Researcher: An aspartate on one of the target's helices sits among hydrogen bonds from the antibody. The target is an HNH nuclease domain-containing protein from a marine sediment metagenome, possibly just one domain of it.

Its sequence is MSKKYKGLKRTPRDKTLDDLQRRYIRLISGGYCKRCGEYVGERMIEVAHIYRRNRKTVRWDFRNVYPLCKDNPLTGRKGCHYQLDSDPIKMASFLYDVLTTEEVEDLQRLANMTIKDYPIDREKIKAELKEKIRLLEV

The starting antibody Fv is VH: EVQLVESGGVVVQPGGSLRLSCAASGFTFSDYHMSWVRQAPGKGLEWVSLITRVTGFTYYADSVKGRFTISRDNSKNSLYLQMSSLRAEDTALYYCASVELIPGRPRAFYMDVWGKGTTVTVSS VL: DIQMTQSPSSLSASVGDRVTITCQASQVNVESLNWYQQKPGKAPKLLIYDASKLHTGVPSRFSGSGSGTDFTFTISSLQPEDIATYYCQQNFFNLITFGPGTKVDIK

Predicted complex (target, then binder):
């Protein structure tokens, strides 16, 4: 009873998943930066990717994204997002602060794979993000 | 075997300063975040501070921010808490604890090994 | 500031009774919720981590459940050695909060 008409199935676009993830990361941040621990307010929180967003295998992986403070234009202070993006050694050290060694190695392995070798389930990612957001907005 | 031993707790006057130490043995100290937790007489547990394993970033409870400084010296397997501007409400038994990351739950952890504590009394 | 509440503040039960302690966070974004046992004059000891996971060597009569802001700790059959104060603890990033504690006693 299998149908080959499955062409009506629509996969979520990158923007849809990105928007859900940004909303989730800002909500879980509570306005706190994950690196410096300072309260900056949710509007001053950026979604920082360890491996850049073109690495689709890990783009929406929770091990790859963190709420970090952005630059403060009123004080001129550089935020943690900028500081980590501009210094690969600081970025790596931060990752070992928030993940176990095994998790860092697994993330690195997945980030170096292609979608062909490691297909992602976009519908599952969307459903998980929506549920996580729903639980936080109670 | 695996052990954390706090020291340095004494009686001090309000406004005074004090440095607590915690000596670790039986495990690779540099692999763990470290934390201070205190307990006032007859009261519950109150988290004080945490220092991370790699970057050495420090985090403080609001009640102590600006007055206490956590630090570590991995070459001596030691954790420190420098306390200043001490108040009567800082009177407590101070524990140090190792912090374990939870696999599969980024940003999640628990406190695993605890010392026996060192008593700080702030009394005029 | 994140606040934690626990209910009840104290309880007294008979050996073999089922004991339930609840813990509530003021925010829904708790990253982990852990349960500790503290016997008089001793340091705290971890029992349950990440809401429901049993720490190594902890008896199976201890369990935890919950998510969001509401968490439950259960002793399925209270034993004399379970006399202690029980604390929930959450972390929100590297910021940590303990609940006020629940004293458990035997009748």
């Amino acid at each position: 009873m299998s149908k080959k008409y499955k062409g009506l199935k629509r996969t979520p676009r990158d923007k849809t998943l990105d928007d859900l993830q940004r909303r989730y990361i800002r909500l879980i941040s509570g306005g706190y930066c994950k690196r410096c621990g300072e309260y900056v307010g949710e509007r001053m929180i950026e979604v920082a990717h360890i491996y850049r967003r073109n690495r689709k295998t890990v783009r929406w992986d929770f091990r790859n994204v963190y709420p970090l403070c952005k630059d403060n234009p009123l004080t001129g202070r550089k935020g943690c997002h900028y500081q980590l993006d501009s210094d690969p050694i600081k970025m790596a050290s931060f990752l070992y602060d928030v993940l176990t060694t095994e998790e860092v190695e697994d993330l690195q392995r997945l980030a170096n794979m292609t979608i062909k070798d490691y297909p992602i389930d976009r519908e599952k990612i969307k459903a998980e993000l929506k549920e996580k957001i729903r639980l936080l907005e109670v | 075997e695996v052990q954390l031993v706090e020291s340095g707790g004494v009686v001090v006057q309000p406004g005074g300063s004090l440095r607590l130490s915690c000596a670790a043995s039986g495990f690779t100290f540099s692999d763990y975040h470290m934390s201070w937790v205190r307990q006032a007489p007859g009261k519950g547990l109150e988290w004080v501070s945490l220092i991370t394993r790699v970057t050495g970033f420090t985090y403080y409870a609001d009640s102590v921010k600006g007055r206490f400084t956590i630090s570590r010296d991995n070459s001596k397997n030691s954790l420190y808490l420098q306390m200043s501007s001490l108040r009567a409400e800082d009177t407590a038994l101070y524990y140090c604890a190792s912090v374990e990351l939870i696999p599969g739950r980024p940003r999640a952890f628990y406190m695993d090994v605890w010392g026996k504590g060192t008593t700080v009394t702030v009394s005029s | 500031d994140i606040q934690m509440t626990q209910s009840p503040s104290s309880l007294s039960a008979s050996v073999g009774d089922r004991v339930t302690i609840t813990c509530q966070a003021s925010q829904v974004n708790v990253e982990s919720l852990n349960w500790y046992q503290q016997k008089p004059g001793k340091a705290p000891k971890l029992l349950i981590y990440d809401a429901s996971k049993l720490h190594t060597g902890v008896p199976s009569r201890f369990s935890g459940s919950g998510s969001g802001t509401d968490f439950t700790f259960t002793i399925s059959s209270l034993q004399p050695e379970d006399i202690a104060t029980y604390y929930c603890q959450q972390n929100f990033f590297n910021l940590i909060t303990f609940g006020p504690g629940t004293k458990v006693d035997i009748k």

How do the two meet?

Modeller: Every structure and binding effect here is a model's prediction, not an experimental finding. With each chain numbered sequentially, that aspartate is target D97, met by VH H33 and CDR-H2. CDR-H3 reaches the stretch just beyond it, while CDR-H2 and VL share the target loop from Y32 to G37. Each trial is compared with the template, the best design so far.

Researcher: What does VH H33Y/VL F92V do, in CDR-H1 and CDR-L3?

Modeller: Predicted affinity falls. Tyrosine keeps histidine's hydrogen bond to the target D97 backbone, but the short valine loses phenylalanine's contact with target Y32. Despite new hydrogen bonds elsewhere, VH L101 also leaves target T100. The lost packing may be the cost, though neither mutation is isolated.

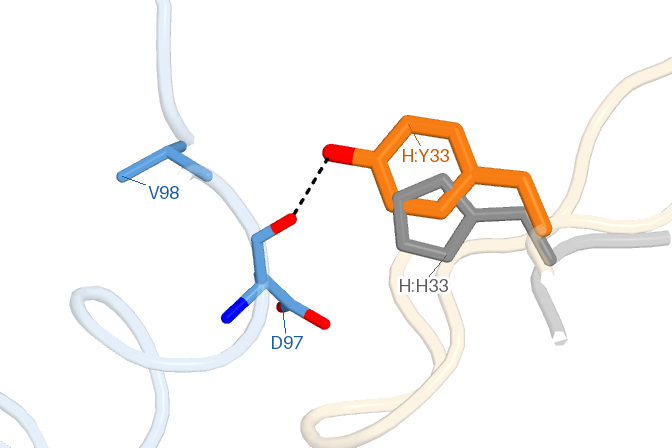
VH H33Y beside target D97 and V98, with the old side chain gray, the new one orange and the target blue. The close-ups each come from a single predicted structure, whose polar contacts are dashed; the text follows the consensus of the predictions, so the two can differ.

Researcher: And VH V54Q, in CDR-H2, with VL F92I?

Modeller: The pair is predicted to be harmless, with no gain, so the template stays. Glutamine, like valine, lies against target S93 and Y96 and bonds to D97 through its backbone. Isoleucine gives up target Y32 and only grazes I28 and S29, so losing that aromatic contact is not always costly.

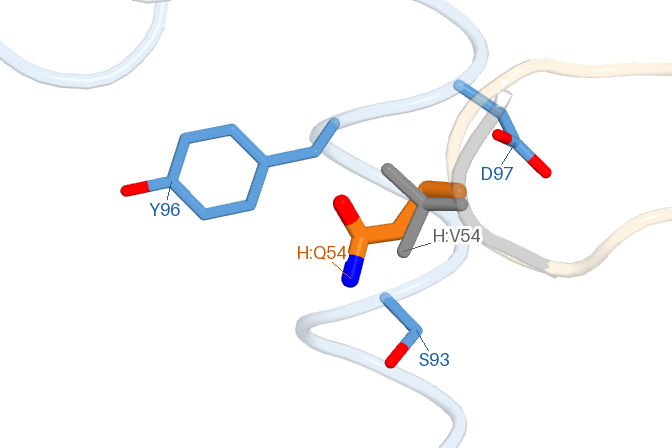
VH V54Q with target S93, Y96 and D97.

Researcher: What about VH V54A/VL V28L?

Modeller: Predicted affinity rises, and this becomes the template. Alanine keeps valine's contacts with target S93, Y96 and D97, suggesting that a small side chain suffices. In CDR-L1, leucine touches target L136 as valine does. The unchanged partners do not explain the gain or show which mutation supplies it.

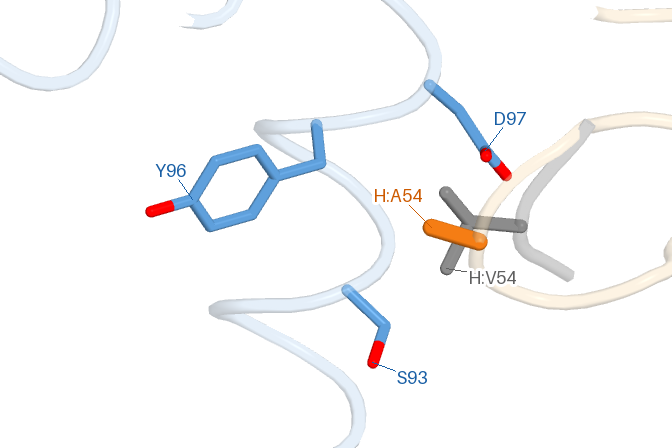
VH V54A with target S93, Y96 and D97.

Researcher: Does VH F57Y, in CDR-H2, make a difference?

Modeller: Predicted affinity holds level, and the template is unchanged. Either ring rests against target R35 and C36, and the added hydroxyl finds no partner. VH R107 loses its bond to the target V65 backbone, with no evident penalty.

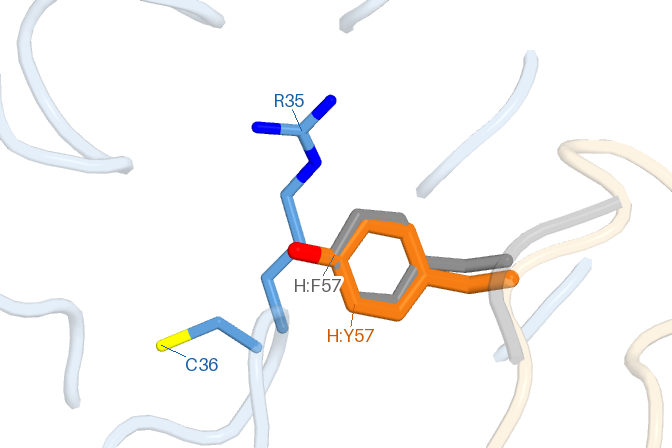
VH F57Y with target R35 and C36.

Researcher: How does VH A54P/VL F93W fare?

Modeller: It is predicted to be harmful. Proline lacks the backbone NH that alanine can offer target D97, and it loses steady contact with the target. In CDR-L3, tryptophan leaves phenylalanine's site among target S29, Y32, K34 and P67 for R35 through G37. The antibody shifts, and VH H33 and T52 lose their bonds to D97. Either the missing donor or the bulkier ring could drive this.

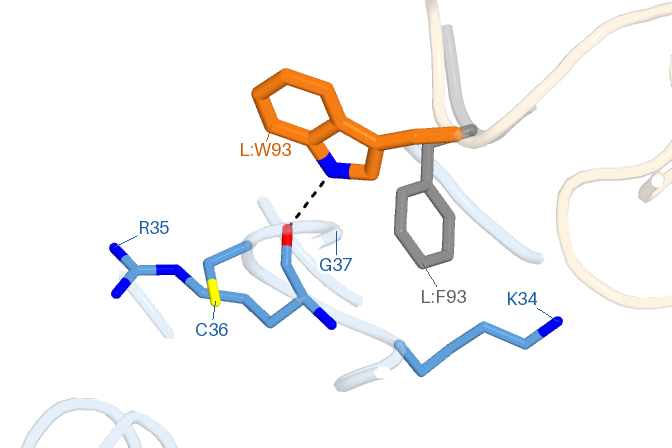
VL F93W with target K34, R35, C36 and G37, the old binder laid onto the new pose.

Researcher: What happens with VH T55V, in CDR-H2?

Modeller: Predicted affinity falls sharply. Threonine bonds to target D97 through both side chain and backbone. Valine is similar in shape, with a methyl in place of the hydroxyl, yet it loses D97 entirely and touches only S93. Several CDR-H3 contacts go too. The hydroxyl probably helps anchor the loop on the carboxylate.

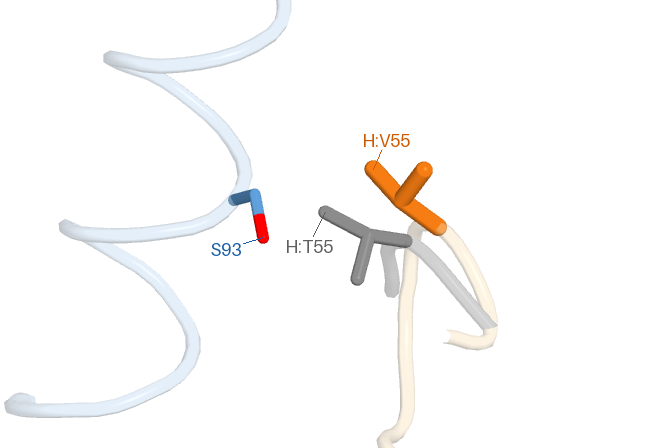
VH T55V with target S93, the old binder laid onto the new pose.

Researcher: And VH R53K, also in CDR-H2, with VL F92L?

Modeller: Together they lower predicted affinity. Arginine bonds to the backbones of target Y96 and L99 and to T101, whereas lysine keeps only Y96. Leucine retains target Y32 but drops S29. Lysine's single amine probably cannot span the partners of a broad guanidinium group, though leucine may share the blame.

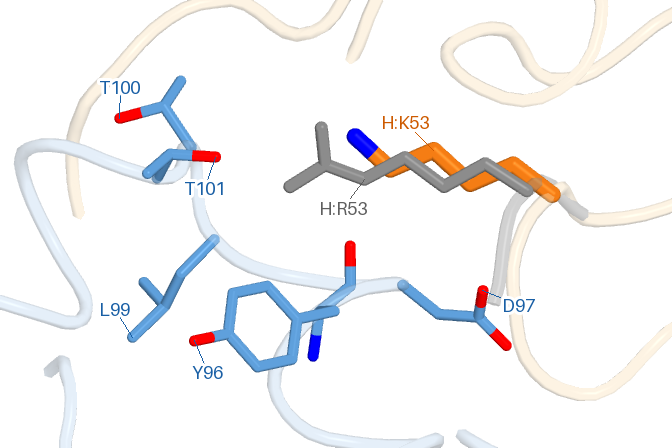
VH R53K with target Y96, D97, L99, T100 and T101.

Researcher: What comes of VH R53T/Y59W?

Modeller: The combination is predicted to be very harmful. No reliable binding arrangement emerges, so the new contacts cannot be described. Threonine is much shorter than arginine, and tryptophan removes the CDR-H2 tyrosine that bonds to the target R35 backbone and touches R35 and C36. This trial cannot separate the two.

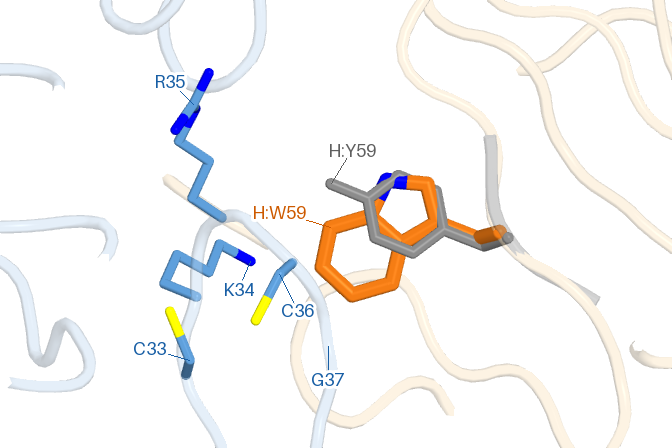
VH Y59W with target C33, K34, R35, C36 and G37.

Researcher: What about VH R53F alone?

Modeller: Predicted affinity drops. Phenylalanine leans against target Y96 but makes none of arginine's hydrogen bonds. Along with the lysine and threonine trials, this suggests that the end of this helix needs a long side chain with several donors.

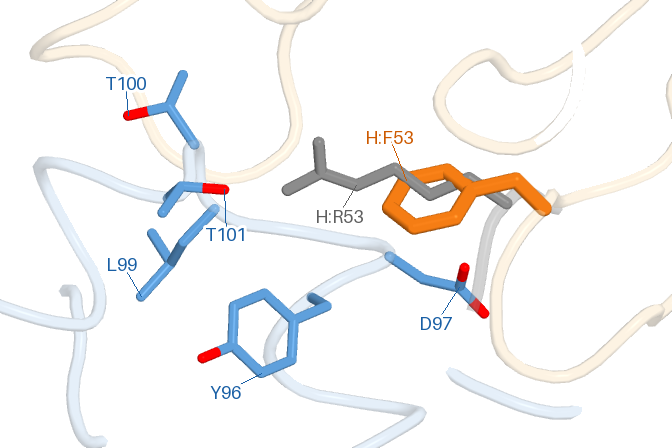
VH R53F with target Y96, D97, L99, T100 and T101.

Researcher: How does VL F93M compare?

Modeller: It is predicted to be helpful and joins the template. Methionine touches the same target residues as phenylalanine: S29, Y32, K34 and P67. Meanwhile, VL N94 gains a bond to target K34, and VH P106 and R107 reach target F62. A flexible side chain may fit this spot better and let neighbouring loops settle.

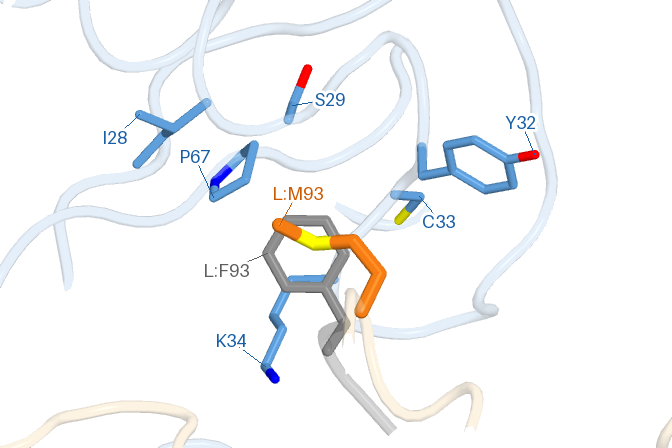
VL F93M with target I28, S29, Y32, C33, K34 and P67.

Researcher: And VH Y59W by itself?

Modeller: Predicted affinity is essentially unchanged, so tyrosine stays. Tryptophan gives up the bond to target R35 and lies against K34 and G37, while CDR-H3 sheds some contacts. This tolerance points to R53T as the likelier problem in the earlier pair, although the template has since changed.

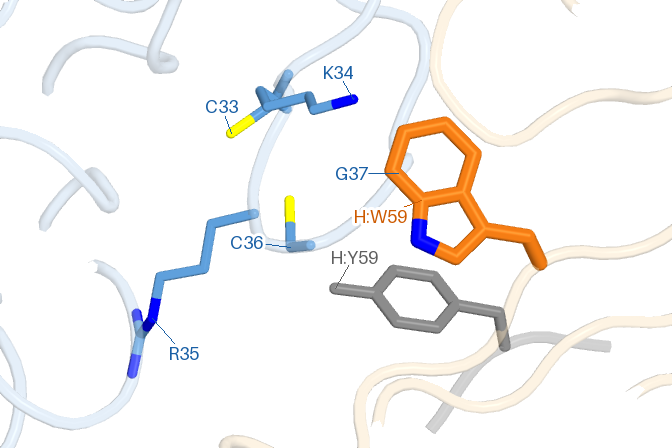
VH Y59W with target C33, K34, R35, C36 and G37.

Researcher: What does VH L101Y/VL N94D do, in CDR-H3 and CDR-L3?

Modeller: Predicted affinity falls steeply. Tyrosine keeps leucine's contacts with target L99 and T100 and adds a bond to the D97 backbone. Aspartate forms a salt bridge with target K34, replacing asparagine's bonds to that residue's side chain and backbone. Elsewhere, VH G104 loses its bond to target E103, and VH P106 leaves target F62. Perhaps the ring displaces CDR-H3, or aspartate's inability to donate to a backbone carbonyl matters.

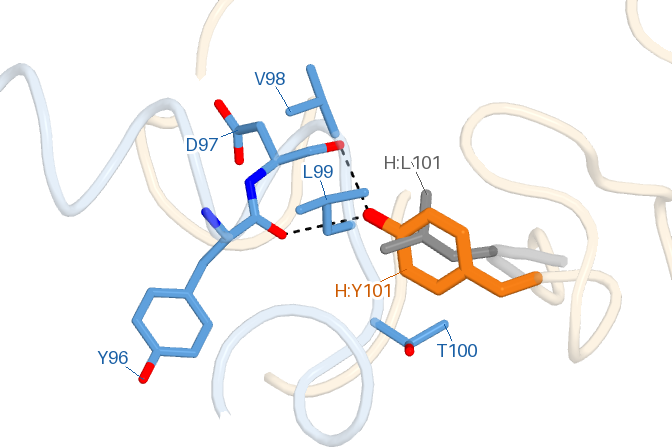
VH L101Y with target Y96, D97, V98, L99 and T100.

Researcher: What about VH P103F, in CDR-H3?

Modeller: Predicted affinity rises, and the mutation is carried forward. Proline only brushes target T100 and E103, while phenylalanine lies against E102 and E103. Glutamates have nonpolar stems beneath their charges, and the ring plausibly covers them. Removing proline may also relax the loop.

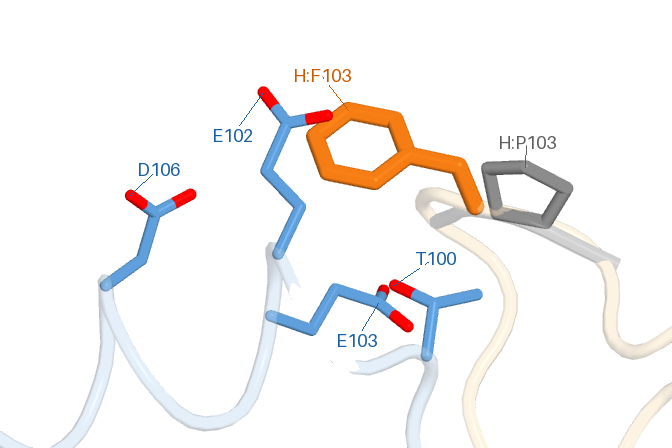
VH P103F with target T100, E102, E103 and D106.

Researcher: And VH F103I/VL L95I?

Modeller: This pair is predicted to be harmful. Isoleucine at VH 103 merely skims the glutamates that phenylalanine covers. In CDR-L3, the other isoleucine loses leucine's contact with target Y32. Both branch close to the backbone and may reach less well, so either could be responsible.

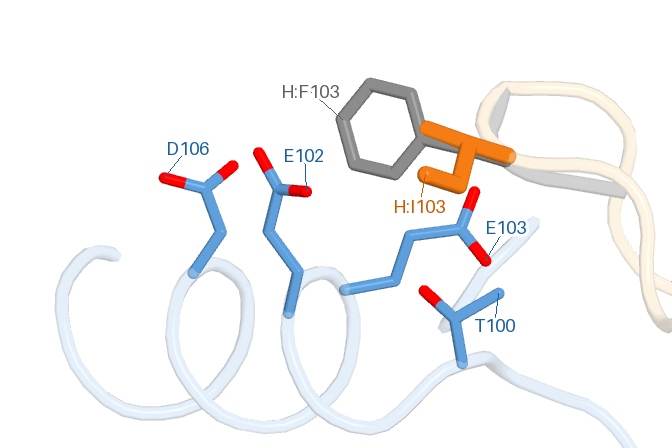
VH F103I with target T100, E102, E103 and D106.

Researcher: How about VH L101V/F103Y?

Modeller: Predicted affinity declines. Valine touches target L99 where leucine touches T100, and tyrosine keeps E102 and E103 while adding T100. These contacts do not explain the drop, and neither the shorter side chain nor the added hydroxyl can be singled out.

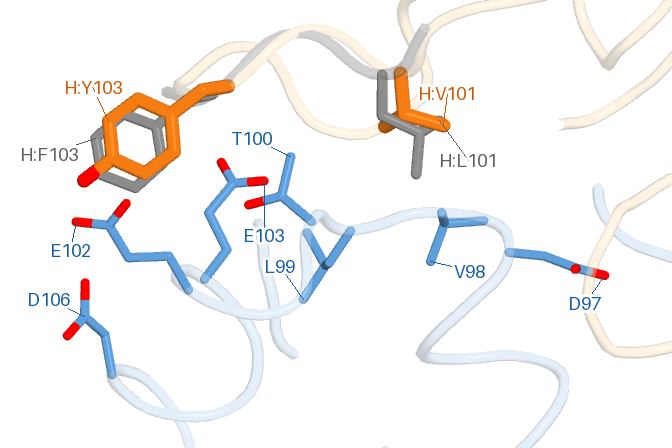
VH L101V/F103Y with target D97, V98, L99, T100, E102, E103 and D106.

Researcher: What follows from VH R107L, in CDR-H3?

Modeller: It is predicted to be harmful. Leucine keeps contact with target K34 and Y66 and the main-chain bond to V98, but loses arginine's bonds to the F62 and V65 backbones. VL L95 also leaves target Y32. Leucine seems to replace arginine's nonpolar stem but not its hydrogen-bonding tip.

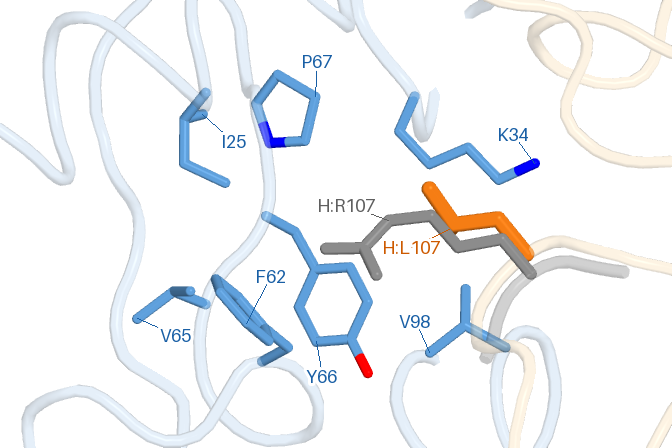
VH R107L with target I25, K34, F62, V65, Y66, P67 and V98.

Researcher: And VH I102T, in the same loop?

Modeller: It is predicted to be harmless but brings no gain, so isoleucine stays. Both side chains only skirt target T100 and E103, which may explain why polarity matters little here. Neighbouring residues pick up contacts without a clear effect.

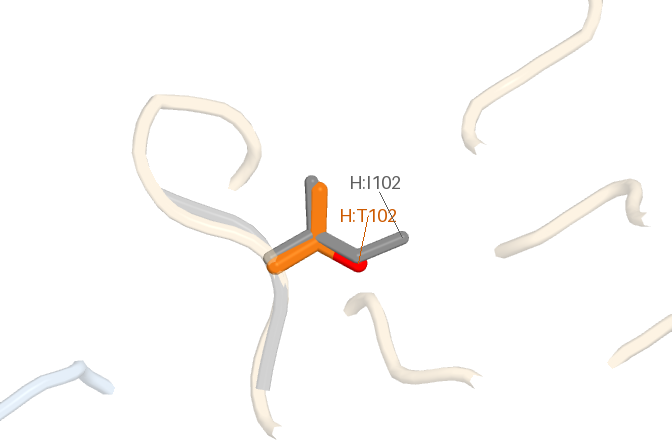
VH I102T, with no target residue close enough to be drawn.

Researcher: Which design comes out best?

Modeller: The one carrying VH V54A/P103F and VL V28L/F93M. Its predicted affinity is far above the start's, and its interface is modelled with confidence.

Its sequence is VH: EVQLVESGGVVVQPGGSLRLSCAASGFTFSDYHMSWVRQAPGKGLEWVSLITRATGFTYYADSVKGRFTISRDNSKNSLYLQMSSLRAEDTALYYCASVELIFGRPRAFYMDVWGKGTTVTVSS VL: DIQMTQSPSSLSASVGDRVTITCQASQLNVESLNWYQQKPGKAPKLLIYDASKLHTGVPSRFSGSGSGTDFTFTISSLQPEDIATYYCQQNFMNLITFGPGTKVDIK

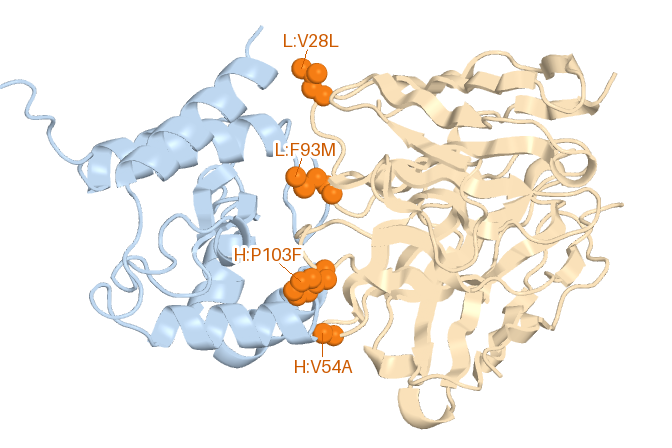
The final complex, with the target pale blue, the binder pale orange and the side chains that differ from the start as orange spheres.

Researcher: What does this target want from a binder?

Modeller: The predictions favor hydrogen bonds around target D97, from VH H33, T52, the backbone of position 54 and the hydroxyl of T55. They favor arginines at VH 53 and 107, whose tips reach the target backbone. For packing, they favor phenylalanine at VH 103 against target E102 and E103, and flexible methionine at VL 93 beside target Y32 and K34. Alanine at VH 54 and leucine at VL 28 are favored as a pair, while VH 57, 59 and 102 tolerate the substitutions tried.

The clearest things to avoid are removing the VH T55 hydroxyl and making either arginine nonpolar. Proline at VH 54, tryptophan at VL 93, and replacements for VH L101 or VL N94 and L95 are also suspect, though each appears only in a pair. An added salt bridge or hydrogen bond is no guarantee of higher predicted affinity when existing contacts are lost with it.